Scientist: The target is an excisionase family DNA binding protein from Eubacteriales, possibly just one domain of it: MDKELLAYKRKLEERLSDKPLWEKECLTVDEAAEYSGIGRTKIRELIRKKKCPFVTQMGTQYFIVRKKFDSYIEKQTHI

The starting binder is an antibody Fv, numbered sequentially along each chain: VH: DVQLQESGPGLVKPSQSLSLTCSVTGYSISNTGPWSWIRQFPGNKLEWMGYIDSKGKTGFNPSLKSRFSITRDTSKNQFFLKLNSVTTEDTATYYCTRGHLGGPRAKFWGQGTSVTVSS VL: DIQLTQTTSSLSASLGDRVTISCRASQDIRDYLNWYQQKPDGTVKLLIYYASNLASGVPSRFTASGSGRDYSLAISNLEQEDIATYFCQQDRSLPVTFGGGTKLEIK

This is the structural model for those sequences.
């Protein structure tokens, strides 16, 4: 309606655009790996953790919310 | 720890090309960037010039048009600025930077190198 | 291009004061606003990213807020080491652009 619908529209607009990864609000696992330099296996490990703060689901696919991903990574000491 | 250091001539004549080197230690430039050039004019105005990423892709400030290029030598862990057809308006302190968390906000900055364009 | 305006170009304050520095964008930049500190020797440090997040190693007396087009940086309990020029910067879209800077002096 509402914040969730607005977030969905933004994600769709990014899928249709040709912009750099750092201009996208949502990333696939592959995009997040390229963007961050963190391996795909490690990112999938983080997603599997209970209540992962940076993942969202759109249909059957998981997406990484870049702002939340950045904040999470910045707070970690062991990645 | 990542460290960046600019080097190159401090004085360039108008119409010539300016070439600067950024030497990086403590981190491979083949890893996540972006690796960027930012300059600061007299009067403190900052201008982002452009970047090269870990895969060698580049993007430039349109204000520099085709005068500006960035290249790299991954075996030396260096990236380079070339600015053609300089004028006195290109007089500035030039910084090389590495982005924060894969984005273009600059977490790591070199010390800056002063370049004067004068006859 | 997205323009950033820092209307105050310089300000003076006393040790222990709280100061606020403003930054206004020419359009909504959706919190893609960062703050940098440049010391008199030219050394530059990232202070704040995504409008309000404190970067690693930055003292907690630095805080920031804002949204849309209007953003601010606040410095509490001013110390001598806070003598610097403060720049806002947007990375919502290329080209990356900076504000004109606000020079802070301590009297």
């Amino acid at each position: 309606m509402d914040k969730e619908l607005l977030a969905y529209k933004r994600k769709l607009e990014e899928r249709l655009s040709d912009k750099p990864l750092w201009e996208k609000e949502c990333l696939t696992v592959d995009e997040a790996a390229e963007y961050s330099g963190i391996g795909r296996t490690k990112i999938r490990e983080l997603i599997r953790k209970k209540k992962c703060p940076f993942v969202t689901q759109m249909g059957t696919q998981y997406f990484i919310v870049r702002k939340k991903f950045d904040s999470y990574i910045e707070k970690q000491t062991h990645i | 720890d990542v460290q960046l250091q600019e080097s190159g001539p401090g004085l360039v004549k108008p119409s010539q090309s300016l070439s600067l080197t950024c030497s990086v230690t403590g981190y491979s430039i083949s890893n996540t960037g972006p690796w960027s050039w930012i300059r600061q004019f007299p009067g403190n105005k900052l201008e982002w010039m452009g970047y090269i990423d870990s895969k060698g892709k580049t993007g430039f400030n349109p204000s520099l048009k085709s005068r500006f290029s960035i290249t790299r030598d991954t075996s030396k862990n260096q990236f380079f600025l070339k600015l053609n057809s300089v004028t006195t308006e290109d007089t500035a302190t030039y910084y090389c930077t590495r982005g924060h968390l894969g984005g273009p906000r600059a977490k790591f900055w070199g010390q800056g190198t002063s370049v004067t364009v004068s006859s | 291009d997205i323009q950033l305006t820092q209307t105050t170009s310089s300000l003076s304050a006393s040790l222990g004061d709280r100061v606020t520095i403003s930054c206004r964008a020419s359009q909504d930049i959706r919190d893609y606003l960062n703050w940098y500190q440049q010391k008199p020797d030219g050394t530059v440090k990232l202070l704040i990213y995504y409008a309000s997040n404190l970067a690693s190693g930055v003292p907690s007396r630095f805080t920031a807020s804002g949204s849309g087009r209007d953003y601010s940086l606040a410095i509490s309990n001013l110390e001598q080491e806070d003598i610097a020029t403060y720049f806002c910067q947007q990375d919502r879209s290329l080209p990356v652009t900076f504000g004109g800077g606000t020079k802070l002096e301590i009297k």

What is the site like?

Colleague: It is mostly helical. Target Trp22 and Tyr35 offer aromatic surfaces, amid acidic Glu23, Glu25, Glu34, Asp70 and Glu74 and basic Arg66 and Lys67. Every structure and ranking here comes from computation, with nothing measured experimentally.

Scientist: What happens with heavy-chain K107Y + light-chain R30W?

Colleague: That mutant ranks lower than the start. Heavy-chain Lys107 in CDR-H3 and light-chain Arg30 in CDR-L1 form salt bridges with target Glu74 and Glu25, respectively. Neutral aromatics cannot replace those charge pairs, a plausible cost, though the new complex is too uncertain to inspect.

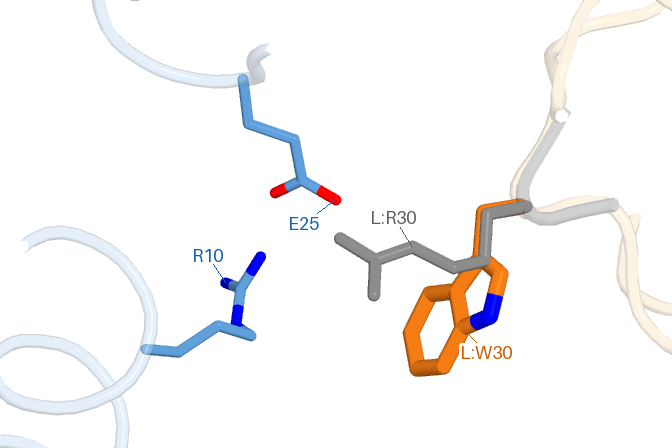
Light-chain R30W is shown with the old side chain gray, the new one orange, and target Arg10 and Glu25 blue. In every panel, a dashed line is a polar contact in that particular model; some don't hold up in repeat predictions, and the text doesn't count them.

Scientist: And light-chain Y32L + L94V?

Colleague: It ranks about level, so the start remains the current lead. In CDR-L1, Leu32 keeps tyrosine's contact with target Lys67 but loses Glu25. In CDR-L3, Val94 preserves leucine's packing against target Trp22 and its backbone hydrogen bond to Glu23. Gains and losses elsewhere may balance out.

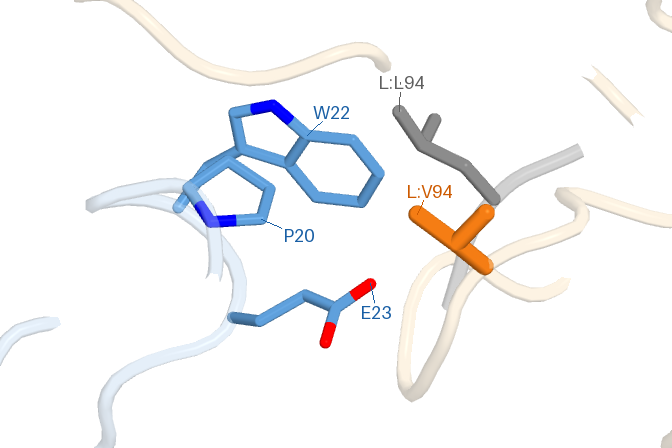
Light-chain L94V appears with target Pro20, Trp22 and Glu23.

Scientist: What about heavy-chain T32Y + light-chain Y32D?

Colleague: The ranking hardly moves, and neither swap is kept. In CDR-H1, tyrosine rests against target Gly37, giving up threonine's hydrogen bonds to the Ser36 and Gly37 backbone. Light-chain Asp32 trades packing against target Glu25 and Lys67 for a salt bridge to that lysine, which may compensate.

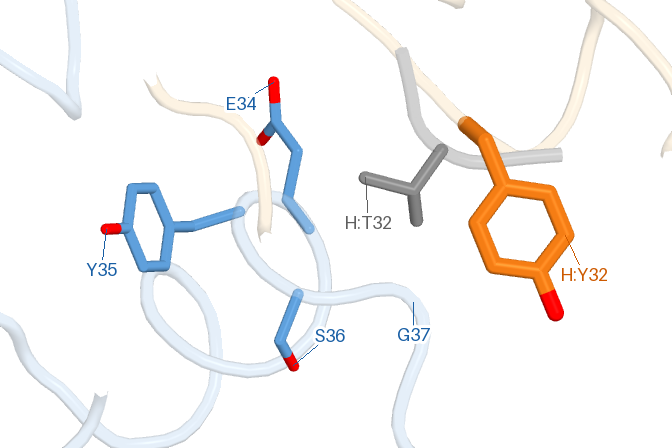
Heavy-chain T32Y appears with target Glu34 through Gly37.

Scientist: How does heavy-chain L101G + P104F fare?

Colleague: It ranks lower. In the current lead's CDR-H3, Leu101 lies against target Asp70 and Ile73, and Pro104 against Trp22. No dependable arrangement emerges for the mutant, but removing leucine's side chain and proline's rigidity could both thin the packing and loosen the loop.

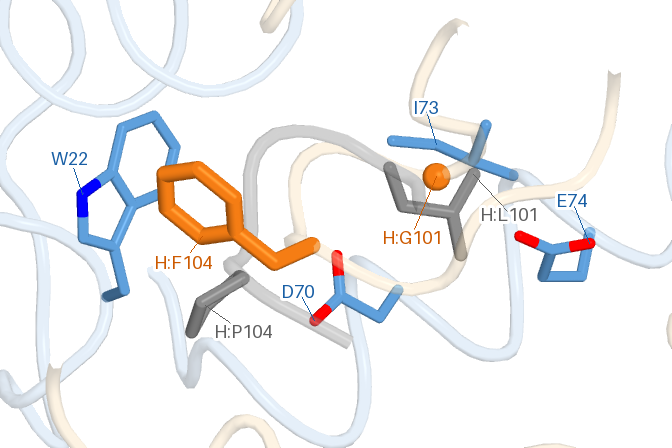
Heavy-chain L101G + P104F is drawn with target Trp22, Asp70, Ile73 and Glu74.

Scientist: And heavy-chain Y51F + G102S?

Colleague: This one ranks far lower. Tyr51 in CDR-H2 originally meets target Trp22, while Gly102 in CDR-H3 grazes Trp22 and Tyr35. Phenylalanine lacks the hydroxyl, and serine could crowd a tight turn, but without a reliable structure either explanation is a guess.

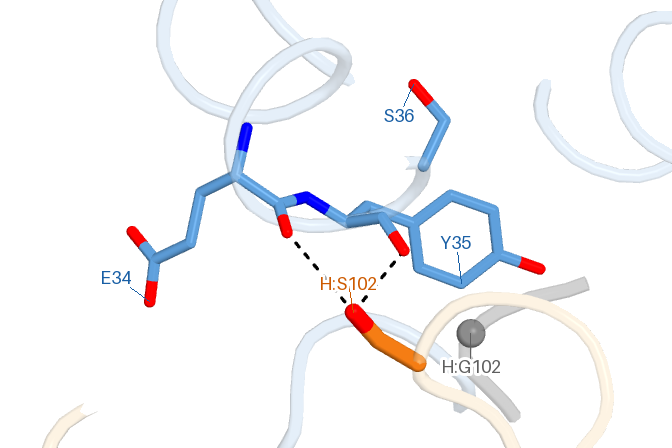
Heavy-chain G102S is drawn with target Glu34, Tyr35 and Ser36.

Scientist: What about heavy-chain G103M + light-chain A55Y?

Colleague: The pair ranks lower. Gly103 in CDR-H3 only brushes target Trp22 and Tyr35, as Ala55 in CDR-L2 does Glu74. There may be no room for larger residues, although the mutant's placement is too doubtful to confirm that.

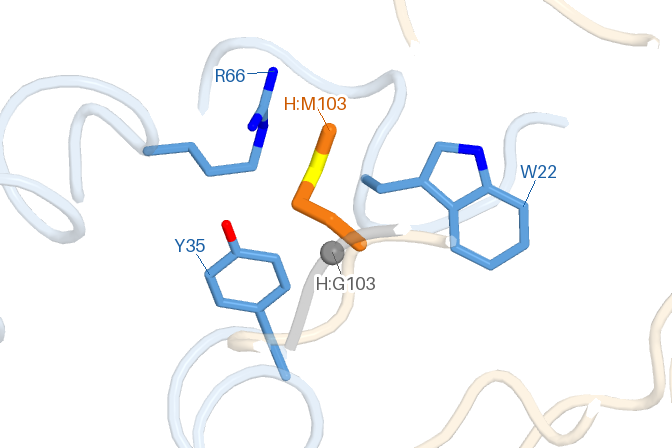
Heavy-chain G103M appears with target Trp22, Tyr35 and Arg66.

Scientist: And heavy-chain L101K + light-chain Y32Q?

Colleague: It also ranks lower, leaving the start in front. Lysine puts a charge where leucine meets target Ile73, and glutamine removes the ring lying against target Glu25 and Lys67. The new contacts are unresolved, so poorer nonpolar packing is only an inference.

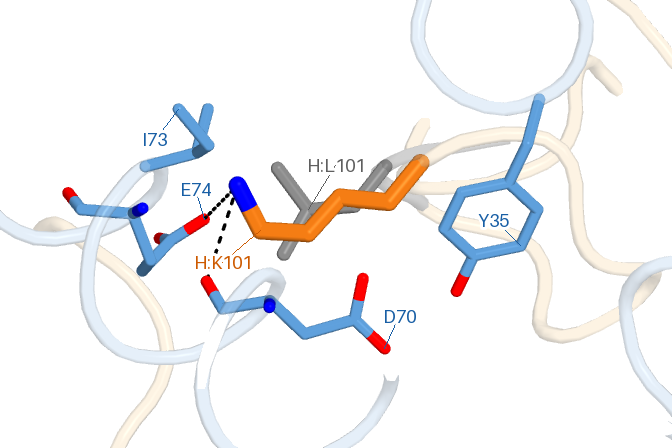
Heavy-chain L101K is shown with target Tyr35, Asp70, Ile73 and Glu74.

Scientist: How does heavy-chain H100F + light-chain S56R fare?

Colleague: It ranks far higher and becomes the current lead. In CDR-H3, histidine's hydrogen bond to target Glu74 gives way to phenylalanine packing across Asp70, Ile73 and Glu74; even charged residues offer carbon surfaces to a ring. Neighboring heavy-chain Leu101 gains packing against target Tyr35, Ser36 and Phe69, though heavy-chain Thr32 loses its hydrogen bonds. In CDR-L2, Ser56 bonds to target Glu74 through its own backbone, whereas arginine reaches the target backbone at Glu74 and Gln76. Either swap, or both, could drive the gain.

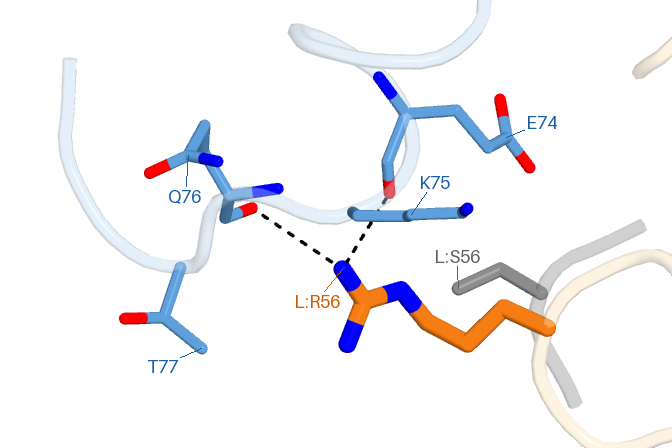
Light-chain S56R appears with target Glu74, Lys75, Gln76 and Thr77.

Scientist: What about heavy-chain S54Y + light-chain Y49W?

Colleague: That ranks higher, and both swaps carry forward. Ser54 in CDR-H2 has no consistent partner, but tyrosine lies against target Glu34 and hydrogen-bonds to its backbone. In the light-chain framework, Trp49 extends tyrosine's coverage of target Ser71 and Glu74 to Asp70. The larger side chains seem to fill unused space.

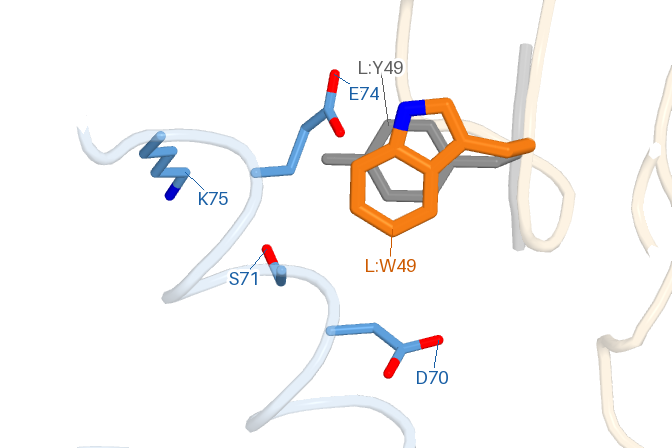
Light-chain Y49W is drawn with target Asp70, Ser71, Glu74 and Lys75.

Scientist: And heavy-chain Y54I + light-chain V96I?

Colleague: It ranks far lower than the current lead. Heavy-chain Ile54 scarcely reaches target Glu34 and loses the hydrogen bond, while Ile96 in CDR-L3 loses valine's faint contact with target Trp22. Heavy-chain Phe100 also slips off target Asp70 and Ile73, suggesting a wider disturbance.

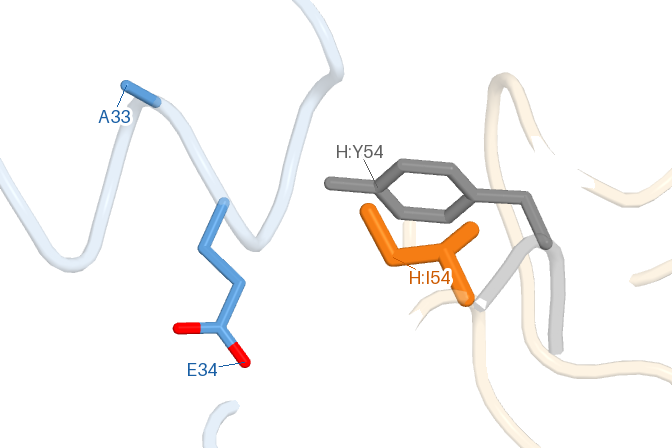
Heavy-chain Y54I appears with target Ala33 and Glu34.

Scientist: What happens with heavy-chain F100L + light-chain L94Y?

Colleague: Again the mutant ranks far lower. Heavy-chain Leu100 retains target Glu74 but lets go of Asp70 and Ile73. Light-chain Tyr94 keeps the contacts with target Trp22 and Glu23, so the missing phenylalanine is a natural suspect. However, light-chain Arg92 also loses its salt bridge to target Glu25, and the nearby tyrosine may share the blame.

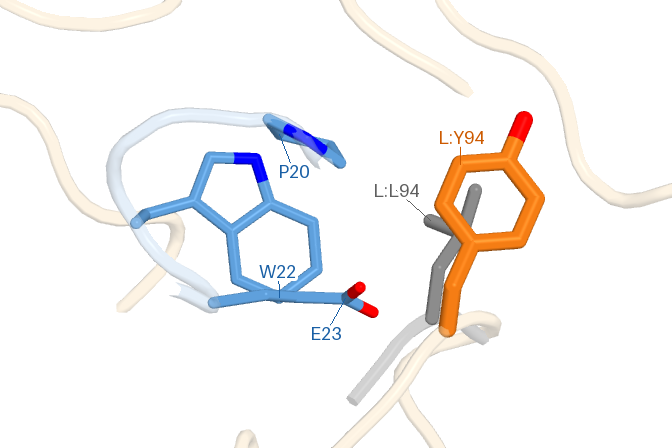
Light-chain L94Y is shown with target Pro20, Trp22 and Glu23.

Scientist: And light-chain W49S + R92D?

Colleague: Together they rank far lower. Ser49 offers a hydrogen bond to target Glu74 in place of tryptophan's broad packing. In CDR-L3, Asp92 forfeits arginine's salt bridge to target Glu25 and its bond to the Glu23 backbone, merely skimming Trp22. An acid probably suits that acidic patch poorly.

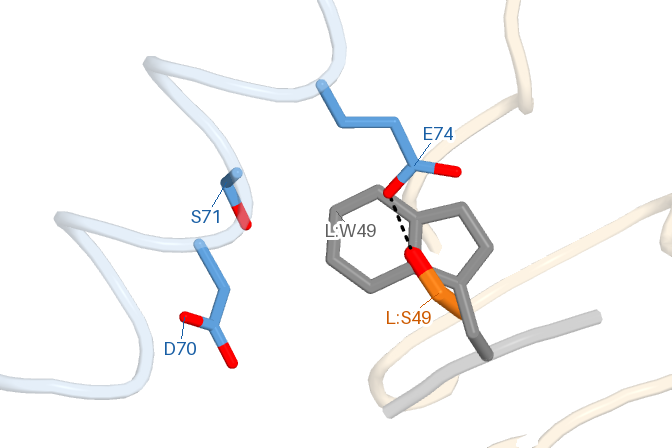
Light-chain W49S appears with target Asp70, Ser71 and Glu74.

Scientist: How about heavy-chain L101M + light-chain S93G?

Colleague: It ranks lower, and the contacts do not reveal why. Like leucine, methionine meets target Tyr35, Ser36, Phe69, Asp70 and Ile73. Gly93 in CDR-L3, like serine, just grazes target Trp22 and Glu23. Both replacements are more flexible, which might carry a cost.

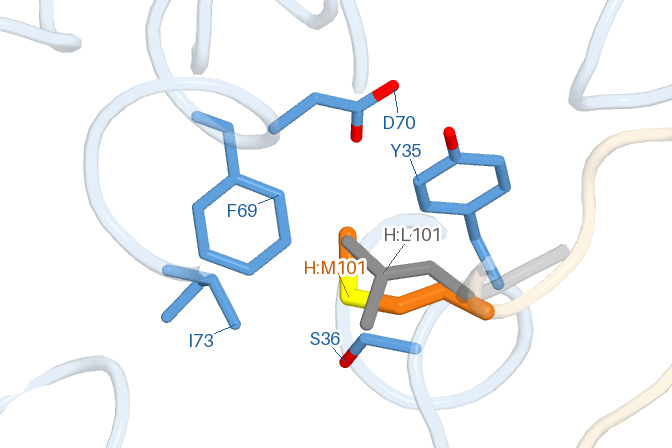
Heavy-chain L101M is drawn with target Tyr35, Ser36, Phe69, Asp70 and Ile73.

Scientist: And heavy-chain G59E + light-chain L94V?

Colleague: This mutant ranks higher and takes over as the current lead. Glu59 in CDR-H2 rests against target Pro20, where glycine makes no lasting contact. Light-chain Val94 keeps leucine's contacts, while its neighbors Ser93 and Val96 settle against target Glu23 and Trp22, respectively. Light-chain Arg56 loses its bond to target Gln76. Valine may let the loop sit closer, but it brings no gain alongside light-chain Y32L earlier, so the credit stays with the pair.

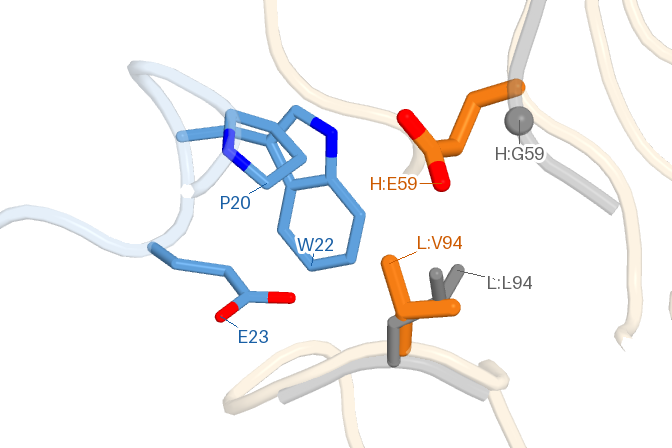
Heavy-chain G59E + light-chain L94V appears with target Pro20, Trp22 and Glu23.

Scientist: What about heavy-chain P104K + K107Y?

Colleague: It ranks far lower. The swaps remove the proline against target Trp22 and the lysine paired with target Glu74, and no trustworthy complex is predicted. Both positions figure in earlier lower-ranking mutants, which suggests they matter, though neither is ever changed alone.

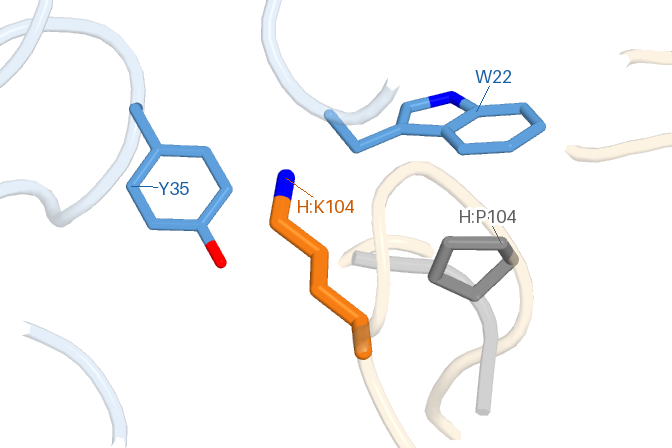
Heavy-chain P104K is overlaid on the earlier design's pose, with target Trp22 and Tyr35.

Scientist: And heavy-chain Y54L + light-chain R92K?

Colleague: That ranks lower, so the current lead stands. Heavy-chain Leu54 loses tyrosine's hydrogen bond and only brushes target Glu34 and Gly37. Light-chain Lys92 stays positive yet loses arginine's bonds to target Glu23 and Glu25, suggesting that reach and shape matter beyond charge. Heavy-chain Arg105 also loses its salt bridge to target Asp70.

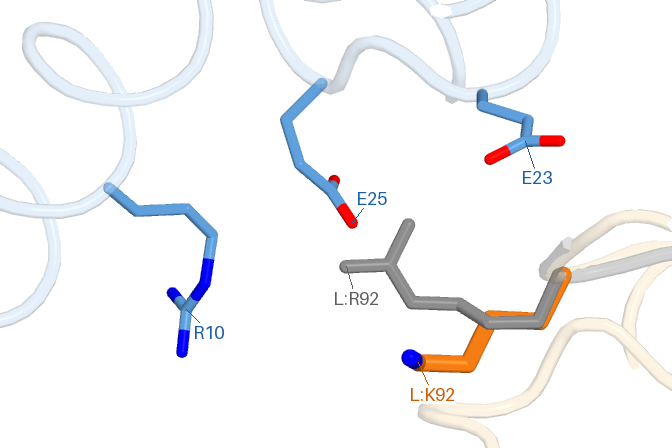
Light-chain R92K is shown with target Arg10, Glu23 and Glu25.

Scientist: Which design comes out best overall?

Colleague: The one carrying heavy-chain S54Y + G59E + H100F and light-chain Y49W + S56R + L94V. It ranks far higher than the start, with a confidently predicted interface: VH: DVQLQESGPGLVKPSQSLSLTCSVTGYSISNTGPWSWIRQFPGNKLEWMGYIDYKGKTEFNPSLKSRFSITRDTSKNQFFLKLNSVTTEDTATYYCTRGFLGGPRAKFWGQGTSVTVSS VL: DIQLTQTTSSLSASLGDRVTISCRASQDIRDYLNWYQQKPDGTVKLLIWYASNLARGVPSRFTASGSGRDYSLAISNLEQEDIATYFCQQDRSVPVTFGGGTKLEIK

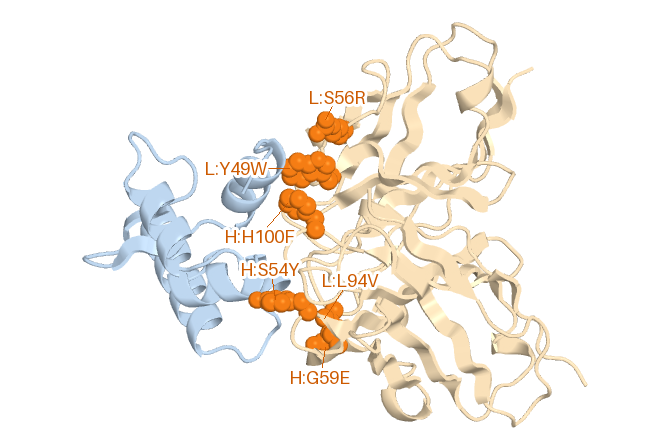
The final complex shows the target in pale blue, the binder in pale orange, and side chains that differ from the start as orange spheres.

Scientist: So what does this target want from a binder?

Colleague: The predictions favor broad packing along the target helix from Phe69 to Glu74, using aromatic heavy-chain Phe100 and light-chain Trp49 and Tyr50, plus aliphatic heavy-chain Leu101. They favor surrounding target Trp22 with heavy-chain Tyr51 and Pro104 and compact light-chain Val94 and Val96, with heavy-chain Glu59 reaching target Pro20. At target Glu34, heavy-chain Tyr54 supplies both a ring and a hydrogen bond.

They also favor positive partners for the target's acids: heavy-chain Arg105 for Asp70, heavy-chain Lys107 for Glu74, and light-chain Arg30 and Arg92 for Glu25. Because the swaps come in pairs, each individual preference is an inference. For predicted binding, avoid removing those charges, enlarging heavy-chain Gly102 or Gly103, replacing heavy-chain Leu101 or Pro104, or giving up the rings at heavy-chain positions 54 and 100 and light-chain position 49.